# Fitting a Minibinder to a Carbonic Anhydrase

How does a small protein cover a surface where greasy side chains, charges and exposed backbone lie side by side? Burying the grease is favorable, but every polar group that loses its water needs a new partner. We meet this problem on a carbonic anhydrase from the Parcubacteria group.

Here is the target: MKTEFKYKNVHSCEAVVLACIDFRFWKETIKFVEEELEIESYDFPKIPGAAKAINECQNEGDVPMKCIGVPCDLHHVARIVIVNHADCGAYGGSAEFKGDLEAEQRFHESELKKAKEKIIAKYPEKEVILAFAKLVDGGESIEFVRVI

And here is our 69-residue starting binder: GKTYSAEELMARIEELVEEYAAKSNDPAQAELVARMFYGGMPSDDDDPDSIRLMLNQINMLEDLVALAQ

Nothing here is measured: the structures are predicted, and each outcome reflects how the model scores the interface. Every round mutates the binder's running best, initially this starting design.

## Helices 2 and 3

We begin with Arg35Met + Asp49Val + Asn56Asp + Asp63Leu, which is inferior by the score. In helix 3, the binder's Asn56 hydrogen-bonds to the backbone of target Tyr42 and Phe44, whereas aspartate, lacking the amide donor, finds no stable partner. Leucine at 63 also gives up a hydrogen bond to target His75. Either loss could contribute.

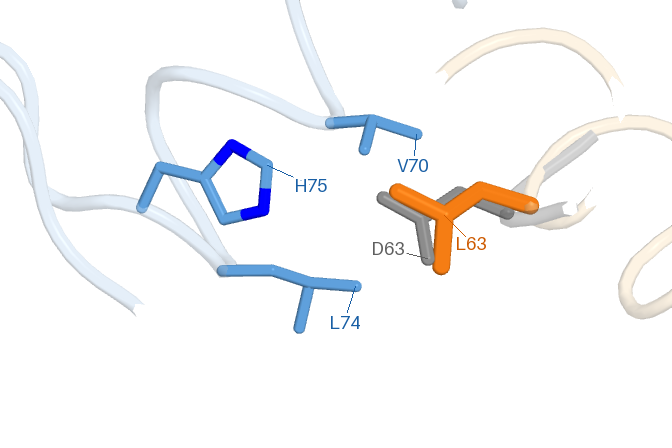
Asp63Leu is shown near target Val70, Leu74 and His75, with the old side chain gray, the new one orange and the target's residues blue. Here and below, any dashes link polar atoms that lie close in one sampled model; the text counts only contacts that most of the models share.

Next, Tyr4Glu + Tyr20Phe + Met36Gln + Asn56Ile scores as far inferior. The model cannot place this binder reliably, so we have only the old contacts to reason from. Binder Met36, in helix 2, lies against target Ile47 and Val63. Making it polar while making position 56 greasy plausibly mismatches both sites.

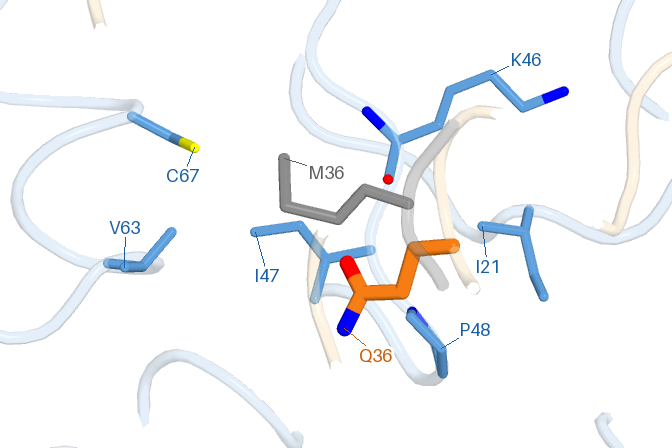
Met36Gln is shown with target Ile47, Pro48 and Val63.

Arg35Glu alone leaves the score about level. The binder's arginine rests on target Pro48, which glutamate merely grazes, so neither that packing nor the positive charge seems essential.

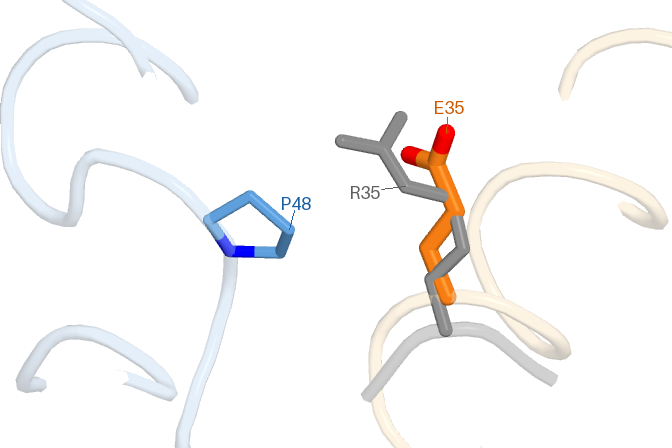
Arg35Glu appears beside target Pro48.

Ile51Val is also on a par with the running best. Though one carbon smaller, valine still reaches target Phe5 from helix 3.

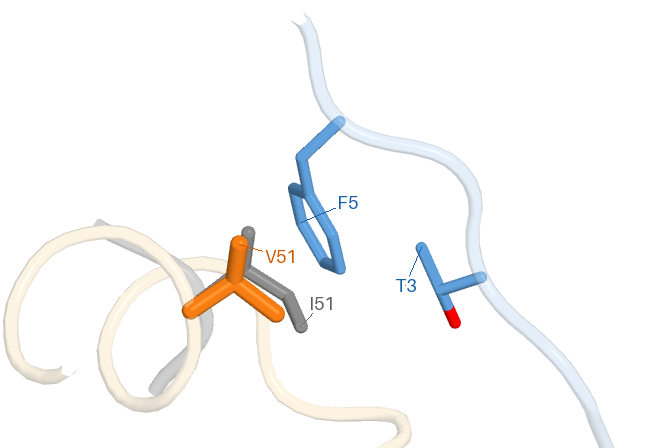
Ile51Val is shown with target Thr3 and Phe5.

## The target's N-terminal stretch

Asp46Glu makes no appreciable difference. This binder loop residue stays against target Met1 but loses a backbone hydrogen bond to target Thr3, apparently at little cost.

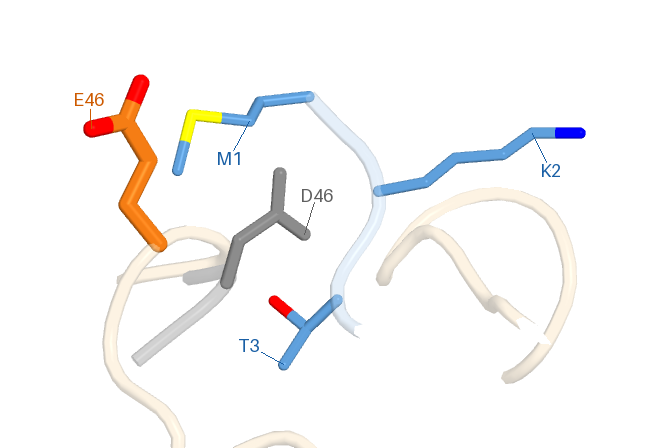
Asp46Glu appears with target Met1, Lys2 and Thr3.

With Tyr4Val + Asp47Leu + Ile51Thr + Asn59Phe, the design is far inferior by the score. Binder position 4 keeps its backbone pairing with target Thr3, and 51 still meets target Phe5. But the hydrophobic replacements at 47 and 59 forfeit a salt bridge to target Lys27 and a hydrogen bond to target Tyr7. Binder Asp46 takes over the bridge, so blame is hard to assign. The start remains our running best.

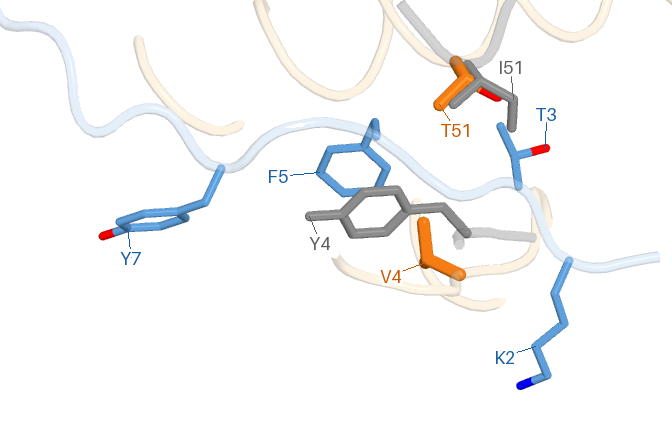
Tyr4Val + Ile51Thr is shown with target Lys2, Thr3, Phe5 and Tyr7.

## Helix 3 and the target's central loop

Thr3Val + Arg35Glu + Asn56Gln + Asp63Gln is superior by the score, and all four mutations carry forward. Binder Val3 lies against target Lys2 and Glu4, and binder Glu35 against target Pro48. Glutamine at 56 preserves an amide and the hydrogen bond to target Tyr42's backbone, though not the one to Phe44. Glutamine at 63 loses the bond to target His75 but stays on Val70. Removing a charge beside that valine may help, but the contacts single out no cause.

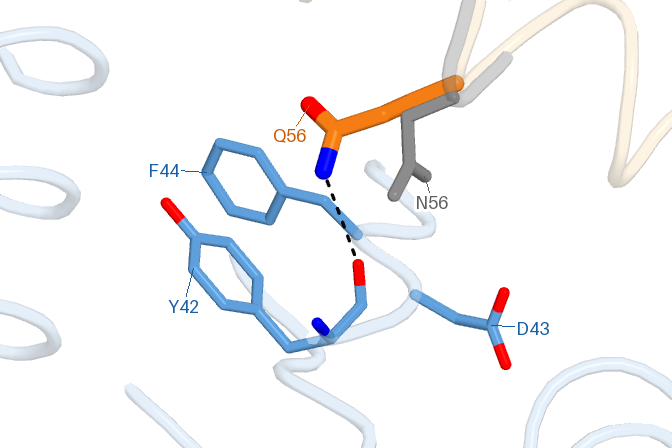
Asn56Gln appears alongside target Tyr42, Asp43 and Phe44.

Against this new running best, Ser5Glu + Gln56Asn + Met60Phe + Gln63His proves inferior. Binder Asn56 regains its bond to target Phe44, the ring at 60 meets target Pro45, Cys67 and Val70, and the histidine reaches target His75. Binder Glu5 forms a salt bridge with target Lys2 as binder Glu8 loses its own. These reasonable-looking contacts do not explain the decline.

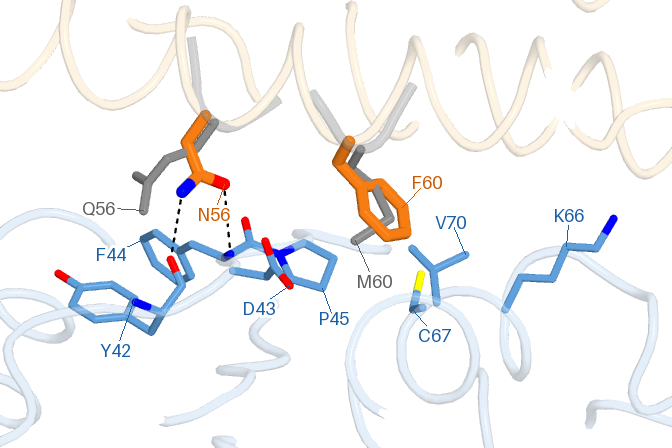
Met60Phe + Gln56Asn is shown with target Tyr42, Phe44, Pro45, Cys67 and Val70.

## The hydrophobic patches

Leu32Ala + Asp49Leu + Ser50Gln + Asn59His roughly ties, and the running best stands. Alanine in helix 2 retains target Val63 but lets go of Pro48 and Pro64. In helix 3, the new glutamine and histidine settle against target Trp26 and His75, respectively. Gains and losses may cancel.

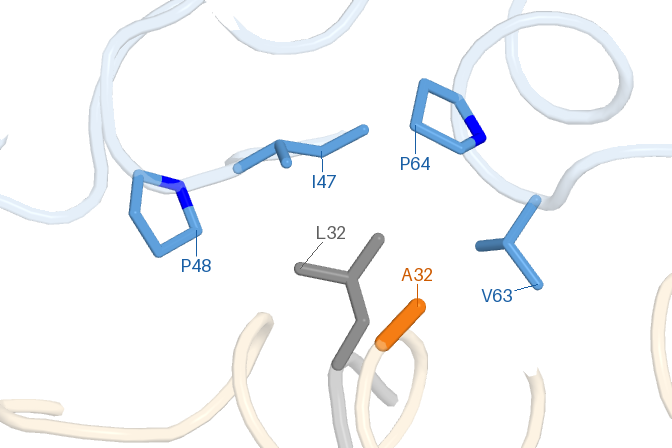
Leu32Ala appears with target Ile47, Pro48, Val63 and Pro64.

Now take Met60Phe by itself: it is superior by the score and becomes the running best. The binder's methionine touches target Pro45, Cys67 and Pro71; phenylalanine keeps these and adds Asp43 and Val70. A broad, rigid ring probably fills this largely nonpolar patch more completely. Notice that the same mutation belongs to an inferior combination two rounds earlier, where its companions evidently mask the benefit.

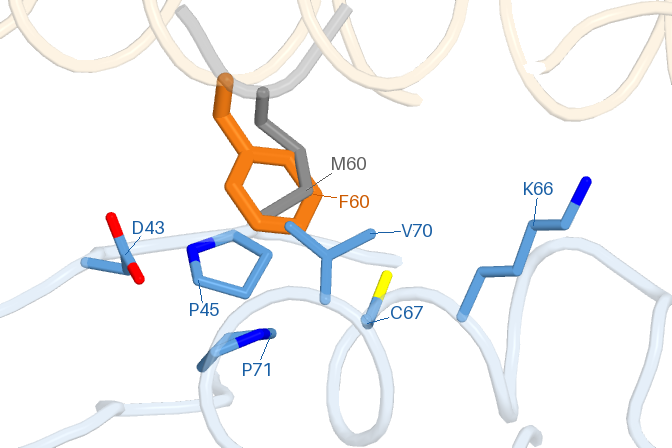
Met60Phe is shown among target Asp43, Pro45, Cys67, Val70 and Pro71.

Leu53Glu comes out inferior. The binder's leucine sits against target Trp26 and Phe44. Glutamate keeps both neighbors and even adds a salt bridge to target Lys46. The likely lesson is that an ion pair need not repay the cost of stripping water from a carboxylate beside aromatic rings.

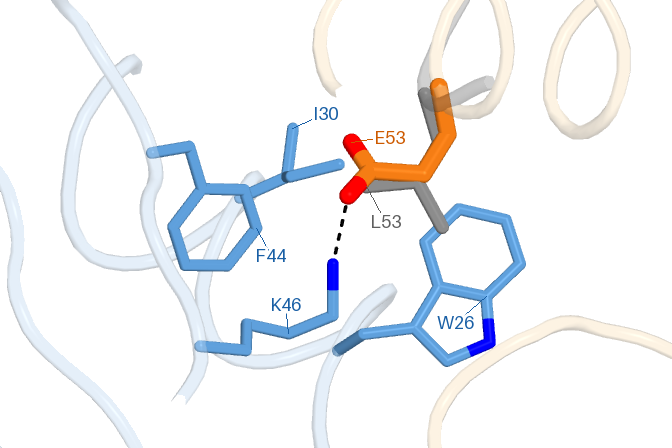
Leu53Glu appears with target Trp26, Ile30, Phe44 and Lys46.

By the score, Ser5Tyr + Gln29Lys + Glu35Phe + Met36Asp is far inferior, and its placement on the target is uncertain. In the running best, binder Gln29 hydrogen-bonds to target Val63's backbone, while binder Met36 nestles against target Lys46, Ile47 and Val63. Charges may suit neither site. Both polar replacements at 36 accompany an unreliable pose, although neither is tested alone.

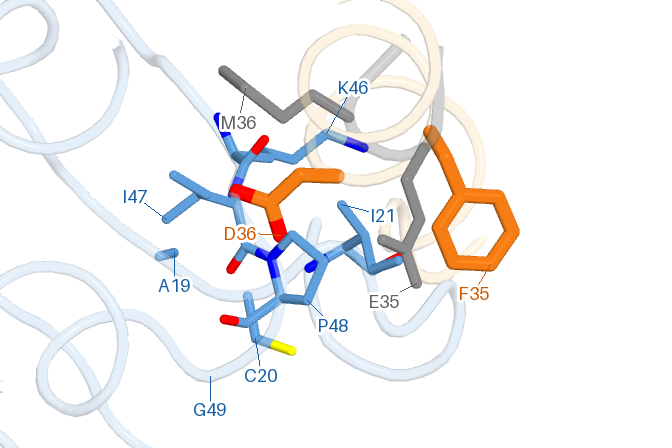
Met36Asp + Glu35Phe is laid onto the earlier design's pose, near target Ile21, Lys46, Ile47 and Pro48.

## The binder's loops and the length of helix 3

Gly1His + Tyr4Asp + Gly40Trp + Ile51Asn gives a far inferior score. Tryptophan in the binder's loop presses against target Ile21, Trp26 and Lys46, which glycine only brushes. However, position 4 loses its backbone pairing with target Thr3, binder Pro42 leaves target Trp26, and binder Arg52 loses its salt bridge to target Glu34. The added packing apparently cannot offset the wider disruption.

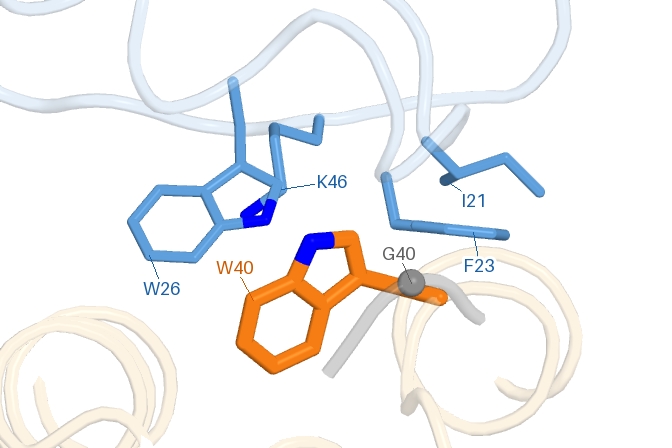
Gly40Trp is shown with target Ile21, Phe23, Trp26 and Lys46.

Leu67Ala leaves the score essentially unchanged and is not kept. Near the end of helix 3, leucine only skims the target, so there is probably little to lose. A backbone hydrogen bond to target Lys66 appears, while binder Gln63 slips off target Val70.

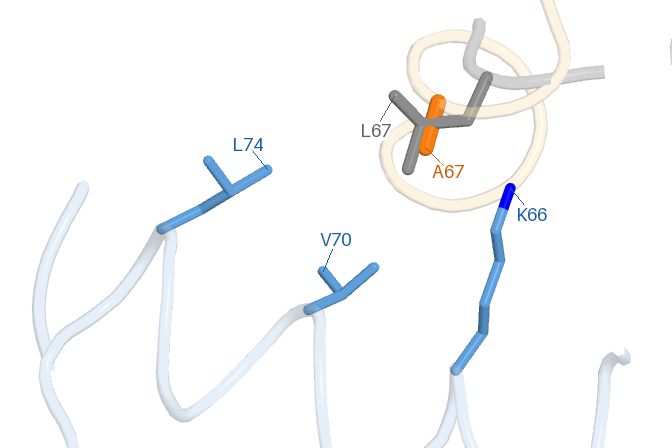
Leu67Ala appears near target Lys66, Val70 and Leu74.

Tyr4Glu + Asp47His + Arg52Phe + Leu53Tyr is far inferior to the running best. Phenylalanine at 52 still touches target Phe5 but cannot form arginine's salt bridge with target Glu34. Tyrosine at 53 exchanges target Phe44 for Lys46. Binder positions 4 and 56 also lose their hydrogen bonds to the target's backbone, leaving several plausible causes.

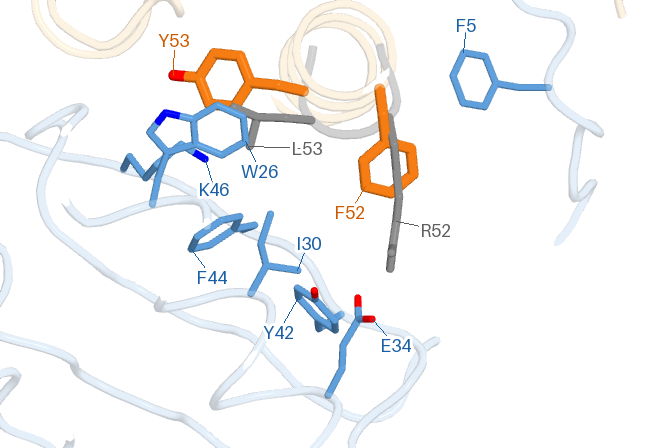
Leu53Tyr + Arg52Phe is shown with target Phe5, Trp26, Glu34, Phe44 and Lys46.

For Tyr4Trp + Ser5Trp + Asp46Thr + Gln63Tyr, the score is inferior. Binder Tyr63 reaches beyond glutamine's contact with target Val70 to hydrogen-bond with target His11 and His75. Yet binder positions 4 and 46 release the target's N-terminal stretch, which may outweigh that gain.

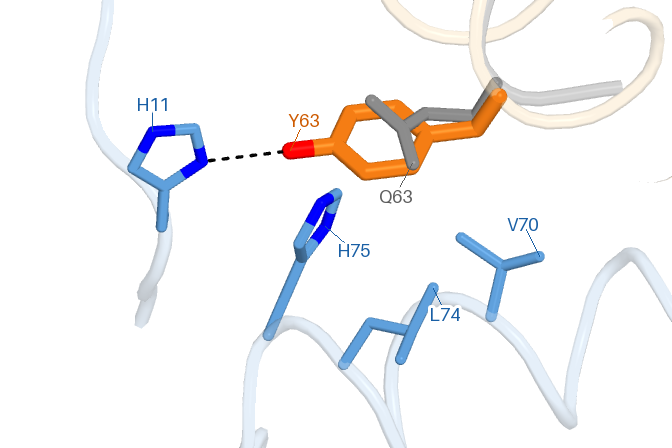
Gln63Tyr appears with target His11, Val70, Leu74 and His75.

## The whole interface

The overall best comes from the round testing Met60Phe alone. It carries Thr3Val + Arg35Glu + Asn56Gln + Met60Phe + Asp63Gln, has a confidently predicted interface, and is far superior to the start by the score.

Its sequence is: GKVYSAEELMARIEELVEEYAAKSNDPAQAELVAEMFYGGMPSDDDDPDSIRLMLQQINFLEQLVALAQ

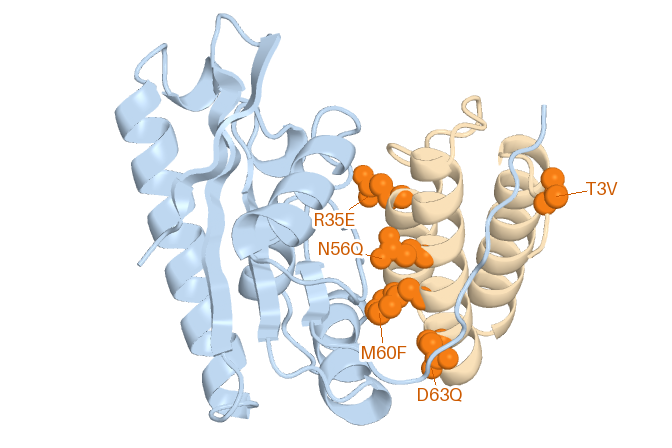
The final complex has the target in pale blue and the binder in pale orange, with side chains that differ from the start as orange spheres.

So what does this target want? The predictions favor a nonpolar center on binder helix 3: phenylalanine at 60 against target Pro45, Cys67, Val70 and Pro71, and leucine rather than glutamate at 53 against target Trp26 and Phe44. Single mutations support both choices.

From combined mutations, and so less certainly, they favor a hydrophobic side chain at binder position 36, amides at 29 and 56 facing the target's backbone, and arginine at 52 opposite target Glu34. They also favor keeping binder positions 2 and 4 paired with the target's N-terminal backbone. Positions 35, 46, 51 and 67 tolerate the single changes tried.

For better predicted binding, avoid putting charge into the greasy patches, and avoid bulky additions that come at the expense of backbone hydrogen bonds.